The target is the PRC barrel domain of ribosome maturation factor RimM from Aliivibrio salmonicida: SEDEFYWRELFGMEVVTSQGYGLGIVDDIFETGSNDVLVVKANLKDAFGKKERLIPFIDEQVIKVIDREAQRIEVDWDPGF

The starting design is a 74-residue helical minibinder: SLREKYESLRNRLQGLYNEYKDDKRFIKILKFYEKTKIKYENVDFNDEDAVRKVRRLIKAAFIDIYLFLKALNQ

Here is the predicted structure of the unmutated complex.
Amino acid sequence: SEDEFYWRELFGMEVVTSQGYGLGIVDDIFETGSNDVLVVKANLKDAFGKKERLIPFIDEQVIKVIDREAQRIEVDWDPGF
Amino acid sequence: SLREKYESLRNRLQGLYNEYKDDKRFIKILKFYEKTKIKYENVDFNDEDAVRKVRRLIKAAFIDIYLFLKALNQ
């Protein structure tokens, strides 16, 4: 319902750390019992060797900014995790 | 392997159970684990997409445990 509407909005957004590192592009979203999780497909030649990252969608703790005009999500996340 | 990752998750939660079984946040993690267990037990190992999805569920559970324990330490 409304959660599904939110998820459609997030697909394709660029995910970057607060330090400016590009983690990748939102490719899928799924639910846990605690929070939603963004599946972020890593850029080719990712500096940390990741193919994808799982980023918990937790406002303030992890998700810092959602910029709908820029289609970008800023997160507090360790790119190596 | 997927089996090793699943067993590691089960063992980790078993080790935390007695201390945190009444914590509402930990109970949510346990409920997600039960869903993950069902998915794992029914996974078709020849279906690459299904295996990948179960691997994601297991990793998400570990992340939830990490965040839960981190929150306890402030």

The target site comprises strand residues Asp28, Phe30, Glu31, Val37, Val39, Glu52, Leu54 and Pro56, and loop residues Thr32 to Asn35, Ile58, Gln61, Trp77 and Phe81. The starting binder meets it mainly through helix 3, using Arg56, Leu57, Lys59, Ala60, Ile63, Tyr66 and Leu67, with Phe32 contributed by helix 2.

Nothing here is measured; all structures and outcomes are computational predictions. Each round makes one or more substitutions in the incumbent, the best binder design so far.

## Round 1: E4Q

Next to the starting design, the E4Q variant is predicted to bind about equally well, and it is not kept. Binder position 4 lies in helix 1, where neither glutamate nor glutamine makes lasting contact with the target.

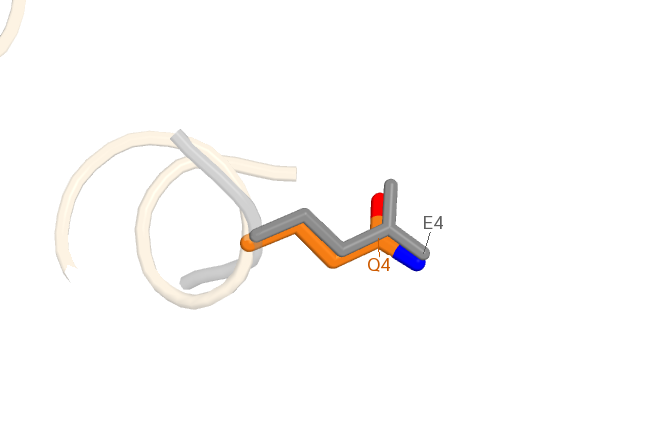
E4Q, with the old side chain in gray and the new in orange; target residues, blue in the close-ups, are too distant to appear here. Here and below, any dashes link polar atoms that lie close in one sampled model; the description keeps to bonds found in a majority of the models.

## Round 2: A60M

According to the model, A60M probably impairs binding severely, and it is discarded. Binder Ala60 rests against target Phe30. Methionine instead reaches target Val37 and Pro56, while binder Leu67 loses its contact with Pro56. The longer side chain may prevent helix 3 from seating closely.

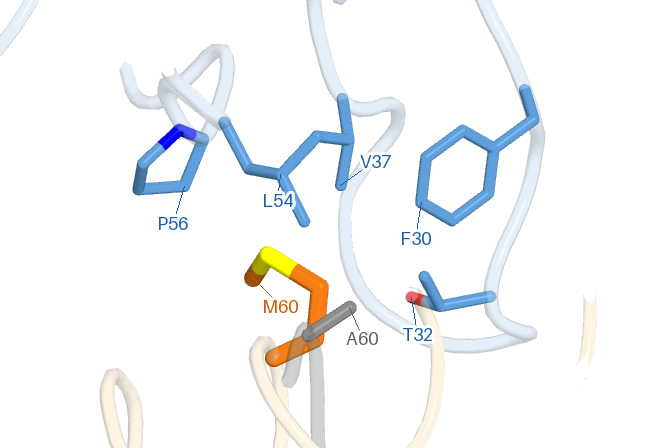
A60M with target Phe30, Thr32, Val37, Leu54 and Pro56.

## Round 3: I63W

The I63W variant's predicted affinity sinks far below the incumbent's, so isoleucine stays. Binder Ile63 nestles among target Leu54, Pro56, Trp77 and Phe81. With tryptophan, the binder cannot be placed reliably, suggesting that an indole ring is too bulky for this hydrophobic patch.

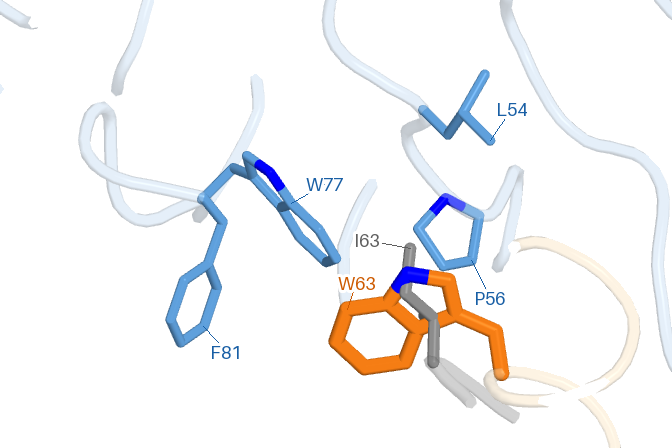
I63W with target Leu54, Pro56, Trp77 and Phe81.

## Round 4: E4K

E4K is expected to leave binding essentially as it is, and is not adopted. Lysine, like glutamate, does not steadily engage the target from this helix 1 position, which probably explains why even a charge reversal matters little.

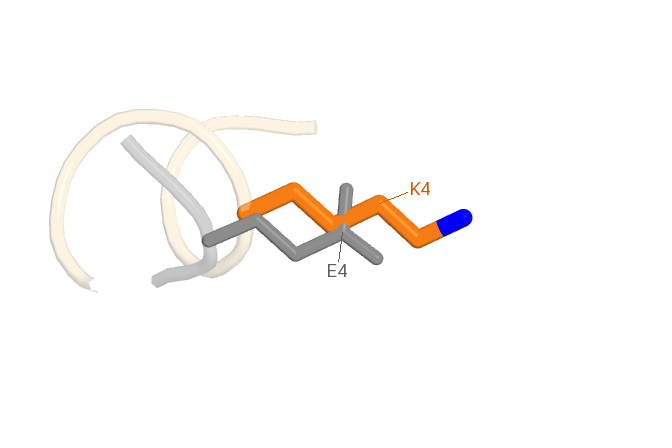
E4K, with no target residue near enough to draw.

## Round 5: F32L

For F32L, predicted affinity is similar to that of the incumbent, which stands. Leucine preserves the contact between helix 2 and target Thr32, so an aromatic ring seems unnecessary. Elsewhere, binder Lys35 gains a hydrogen bond to the target Glu31 backbone, and binder Leu67 leaves target Pro56.

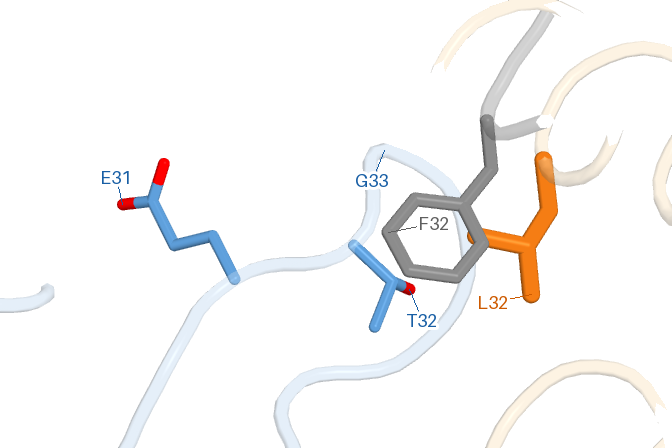
F32L beside target Glu31, Thr32 and Gly33.

## Round 6: K28R

Modelling K28R against the target places it about level with the incumbent, and lysine is retained. Both long, positively charged side chains only graze target Ser34 from helix 2, leaving the interface much the same.

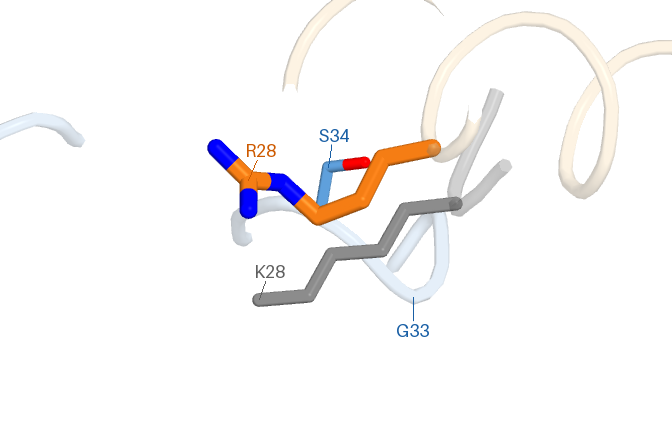
K28R beside target Gly33 and Ser34.

## Round 7: L67R

Compared with the incumbent, the L67R variant is predicted to bind far worse and is dropped. Binder Leu67 lies against target Pro56, whereas arginine hydrogen-bonds to target Gln61. Round 5 loses the Pro56 contact without net cost, so the likelier problem is a large charged group beside the hydrophobic patch.

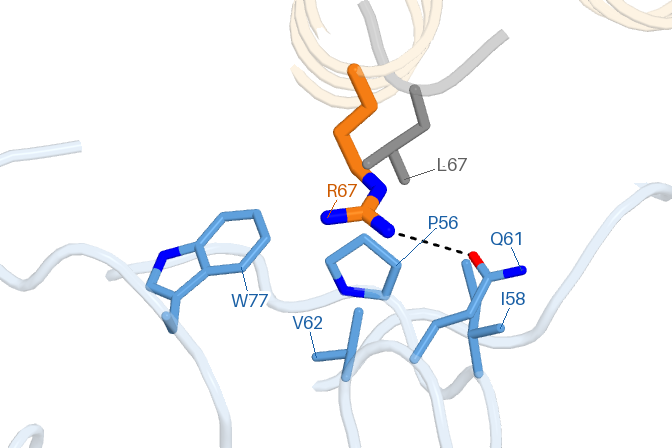
L67R with target Pro56, Ile58, Gln61, Val62 and Trp77.

## Round 8: F32G

By the model's estimate, F32G probably improves binding, and this variant becomes the incumbent. Where phenylalanine presses on target Thr32, glycine only brushes the loop from Thr32 to Ser34. Binder Lys28 now lies against target Ser34 and hydrogen-bonds to target Asn35, and binder Lys35 bonds to the target Glu31 backbone. Binder Leu67 loses target Pro56. Removing the side chain may let helix 2 settle closer to the loop.

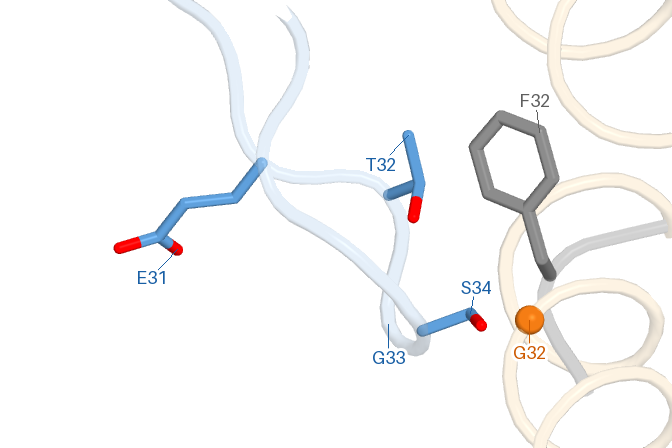
F32G with target Glu31, Thr32, Gly33 and Ser34.

## Round 9: D64N

The D64N variant's predicted affinity rises above the incumbent's, and the substitution is carried forward with F32G. In helix 3, binder Asp64 hydrogen-bonds to target Ser34 and Asn35. Asparagine keeps only Asn35 as a partner, and binder Lys28 loses its own bond to that residue. These losses do not explain the gain; possibly a neutral amide is easier to bury than a carboxylate against this acidic target.

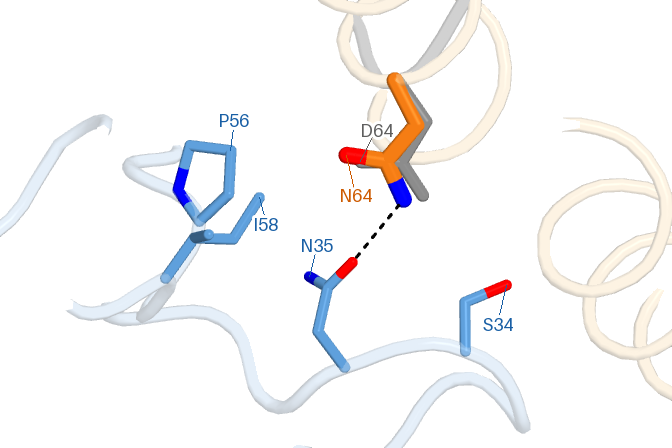
D64N with target Ser34, Asn35, Pro56 and Ile58.

## Round 10: L57K

L57K is expected to weaken binding, and the incumbent stands. Binder Leu57 at this stage contacts target Phe30 and Thr32. Lysine keeps Phe30 and hydrogen-bonds to the target Glu31 backbone, while binder Lys35 gives up its bond there and shifts from target Thr32 to Gly33. In this background, the two lysines may compete for the same stretch of backbone.

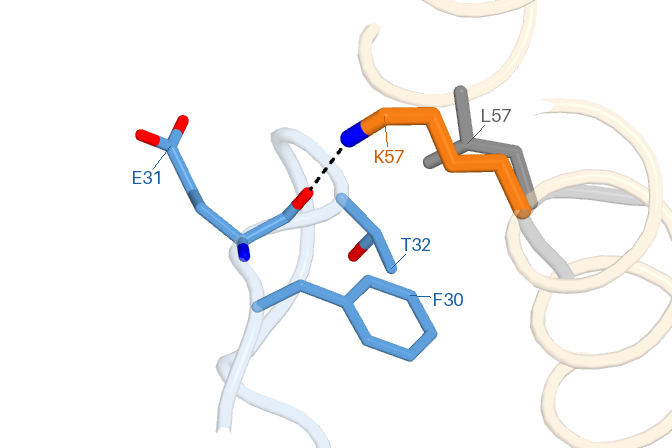
L57K beside target Phe30, Glu31 and Thr32.

## Round 11: K28H, K35R, I63V

With K28H, K35R and I63V together, computed affinity is far lower than the incumbent's, and none is kept. Binder His28, like the lysine, touches and hydrogen-bonds to target Ser34. Binder Arg35 stays on target Thr32 and replaces the bond to the target Glu31 backbone with a salt bridge. Binder Val63 retains target Pro56, Trp77 and Phe81 but falls short of Leu54. Underfilling this patch is a plausible cause, though the substitutions are not separated.

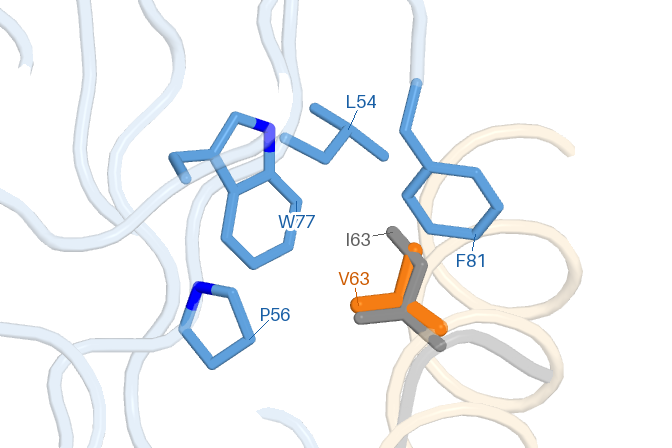
I63V with target Leu54, Pro56, Trp77 and Phe81.

## Round 12: Q14E

The prediction for Q14E puts it roughly level with the incumbent, which is retained. Neither residue holds a target contact from helix 1. Binder Lys28 stops packing against target Ser34, at no evident cost.

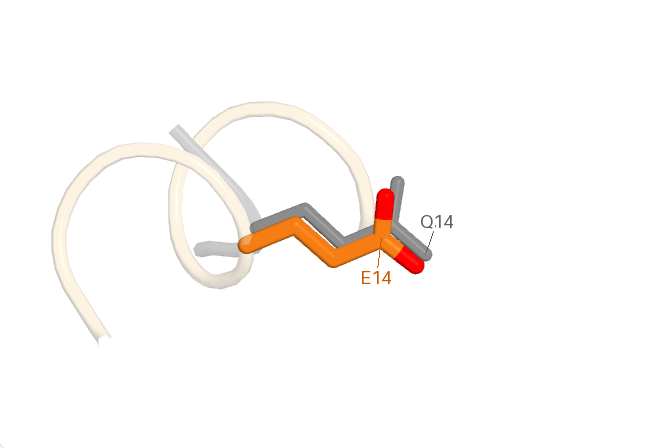
Q14E, with no target residue within drawing range.

## Round 13: L57G, I63M, Y66L

Next to the incumbent, the variant carrying L57G, I63M and Y66L is predicted to bind far worse and is rejected. Binder Gly57 has no side chain to offer target Phe30 and Thr32. Binder Met63 exchanges target Phe81 for Val37, while binder Leu66 keeps the tyrosine's contact with Phe81.

Binder Asn64 gains a hydrogen bond to target Thr32, but binder Lys35 releases target Glu31 and Thr32, and binder Arg56 leaves target Leu54. Poorer packing along helix 3 may be responsible, although no single substitution can be blamed.

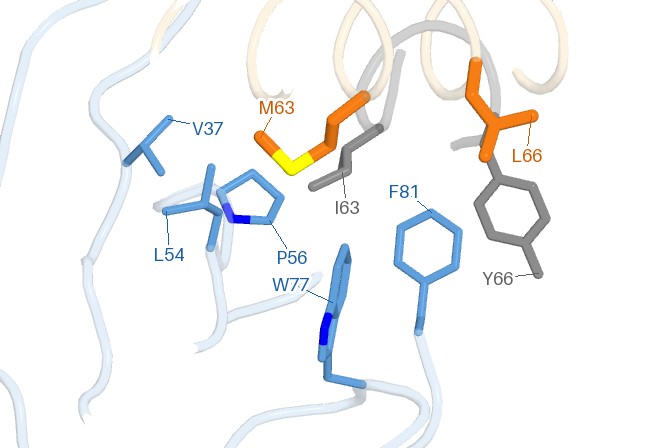
I63M and Y66L with target Val37, Leu54, Pro56, Trp77 and Phe81.

## Round 14: R56N

As modelled, R56N probably impairs binding greatly, so arginine stays. Binder Arg56 forms salt bridges with target Asp28 and Glu52 while lying across target Phe30, Val39 and Leu54. Short, neutral asparagine keeps only Phe30 and Leu54, suggesting that reach and positive charge matter here.

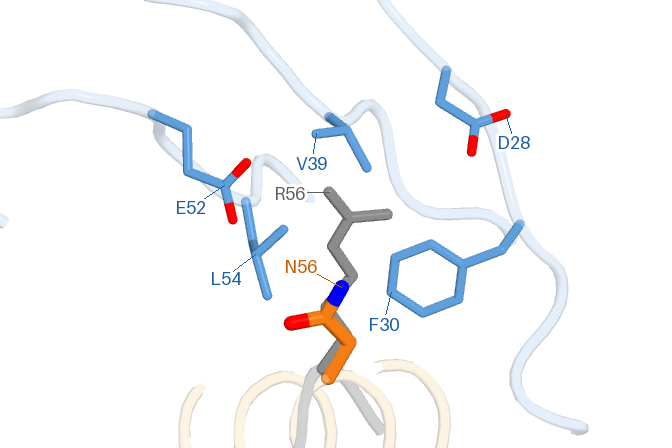
R56N with target Asp28, Phe30, Val39, Glu52 and Leu54.

## Round 15: R56V, L57R, N64W

With R56V, L57R and N64W, predicted affinity falls far below the incumbent's, and the variant is discarded. No reliable binding pose emerges, so new contacts cannot be assigned. Valine cannot reproduce the salt bridges of binder Arg56, arginine adds charge where leucine meets target Phe30 and Thr32, and tryptophan adds bulk where asparagine bonds to target Asn35. Any of these could contribute.

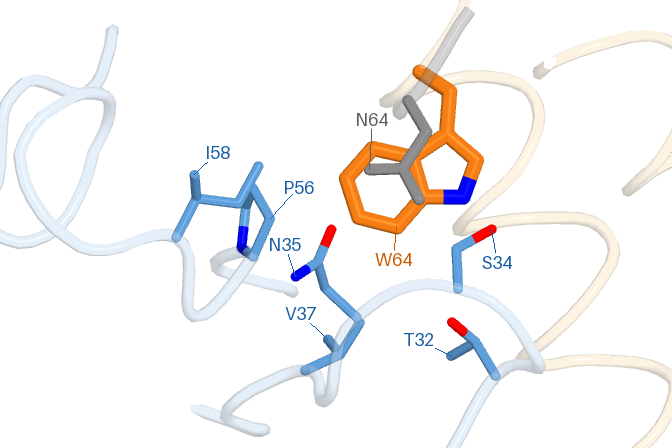
N64W with target Thr32, Ser34, Asn35, Val37, Pro56 and Ile58.

## Round 16: K31N, R56E, I63S

The combination of K31N, R56E and I63S is expected to weaken binding sharply and is not kept. The modelled complex is too uncertain to interpret. Binder Lys31 in helix 2 only skims target Gly33, so suspicion falls on the other changes. Glutamate may repel target Asp28 and Glu52, and small, polar serine seems a poor match for the hydrophobic patch.

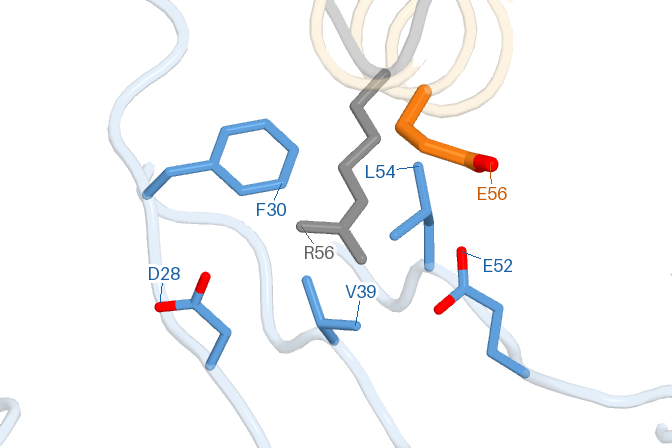
R56E with target Asp28, Phe30, Val39, Glu52 and Leu54.

## Round 17: S8R, N64D, L69E

For the variant with S8R, N64D and L69E, predicted affinity is lower, and the incumbent stands. Binder positions 8 (helix 1) and 69 (helix 3) have no persistent target contact before or after. Binder Asp64 again hydrogen-bonds to target Ser34 as well as Asn35, and binder Lys28 gains a bond to the Ser34 backbone. The decline agrees with round 9, though the other charge changes may share responsibility.

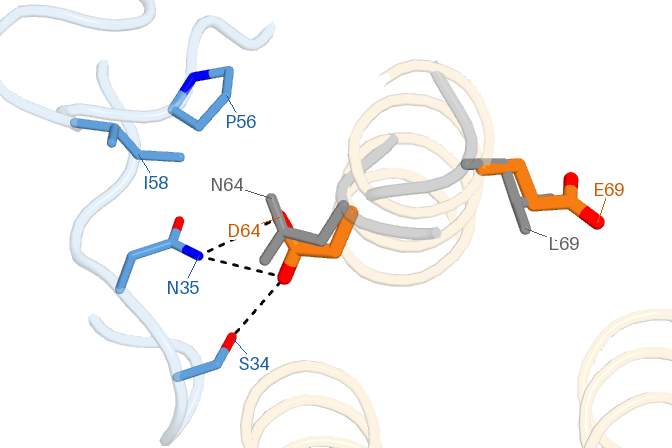
N64D and L69E with target Ser34, Asn35, Pro56 and Ile58.

## Round 18: K24E

Modelling places K24E about level with the incumbent, and it is not adopted. This helix 2 position stays free of steady target contact with either charge, consistent with its indifference to the swap.

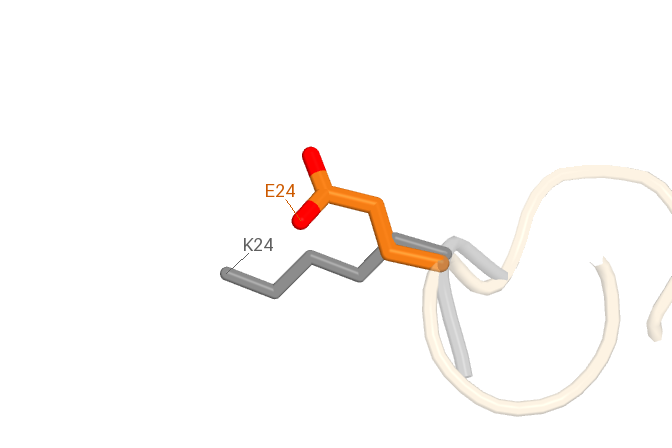
K24E, with no target residue close enough to show.

## Round 19: K31N, G32F, L57K

Compared with the incumbent, the variant with K31N, G32F and L57K is predicted to bind better, and all three are kept. Binder Asn31 loses the lysine's faint touch on target Gly33, restored binder Phe32 rests on target Thr32, and binder Lys57 gives up the leucine's contacts with target Phe30 and Thr32. Binder Asn64 gains a hydrogen bond to target Thr32. Binder Lys28 stops packing against target Ser34, and binder Lys35 leaves target Glu31 and Thr32.

These contacts do not readily explain the gain. L57K alone is unfavorable in round 10, and G32F reverses round 8, so their effects appear to depend on the surrounding sequence.

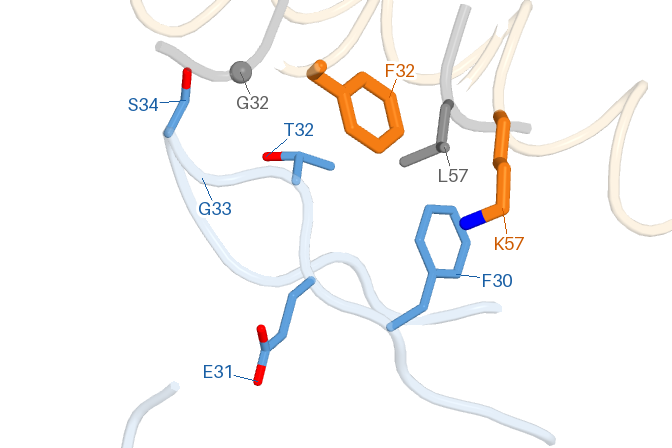
G32F and L57K with target Phe30, Glu31, Thr32, Gly33 and Ser34.

## Final design

The round 19 variant is the best overall: SLREKYESLRNRLQGLYNEYKDDKRFIKILNFYEKTKIKYENVDFNDEDAVRKVRRKIKAAFINIYLFLKALNQ

It differs from the start by K31N, L57K and D64N and is predicted to bind far better, with a confidently modelled interface.

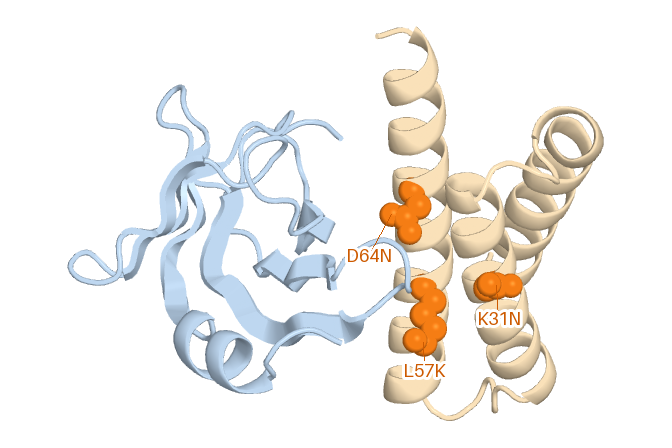
The final complex, with the target in pale blue, the binder in pale orange and side chains that differ from the start as orange spheres.

## What the predictions favor

The predictions favor an interface carried by binder helix 3. Position 56 calls for a long, positive side chain, with arginine pairing with target Asp28 and Glu52 while covering Phe30, Val39 and Leu54. Position 63 suits a medium-sized hydrophobic residue, with isoleucine spanning target Leu54, Pro56, Trp77 and Phe81. Every variant altering either position fares far worse in the model, although only R56N and I63W isolate the effect.

Around these, the favored binder has a small Ala60 against target Phe30, a neutral Asn64 hydrogen-bonding to the target loop at Thr32, and a nonpolar Leu67 by target Pro56. Binder Lys59 and Tyr66 cover target Leu54 and Phe81 respectively, but neither is varied alone. Preferences at binder positions 32 and 57 appear to depend on context, while the substitutions at positions 4, 14 and 24 make little predicted difference.

The predictions argue against added bulk at binder positions 60 and 63, loss of arginine at 56, aspartate at 64 and arginine at 67. Extra hydrogen bonds alone do not reliably improve predicted binding.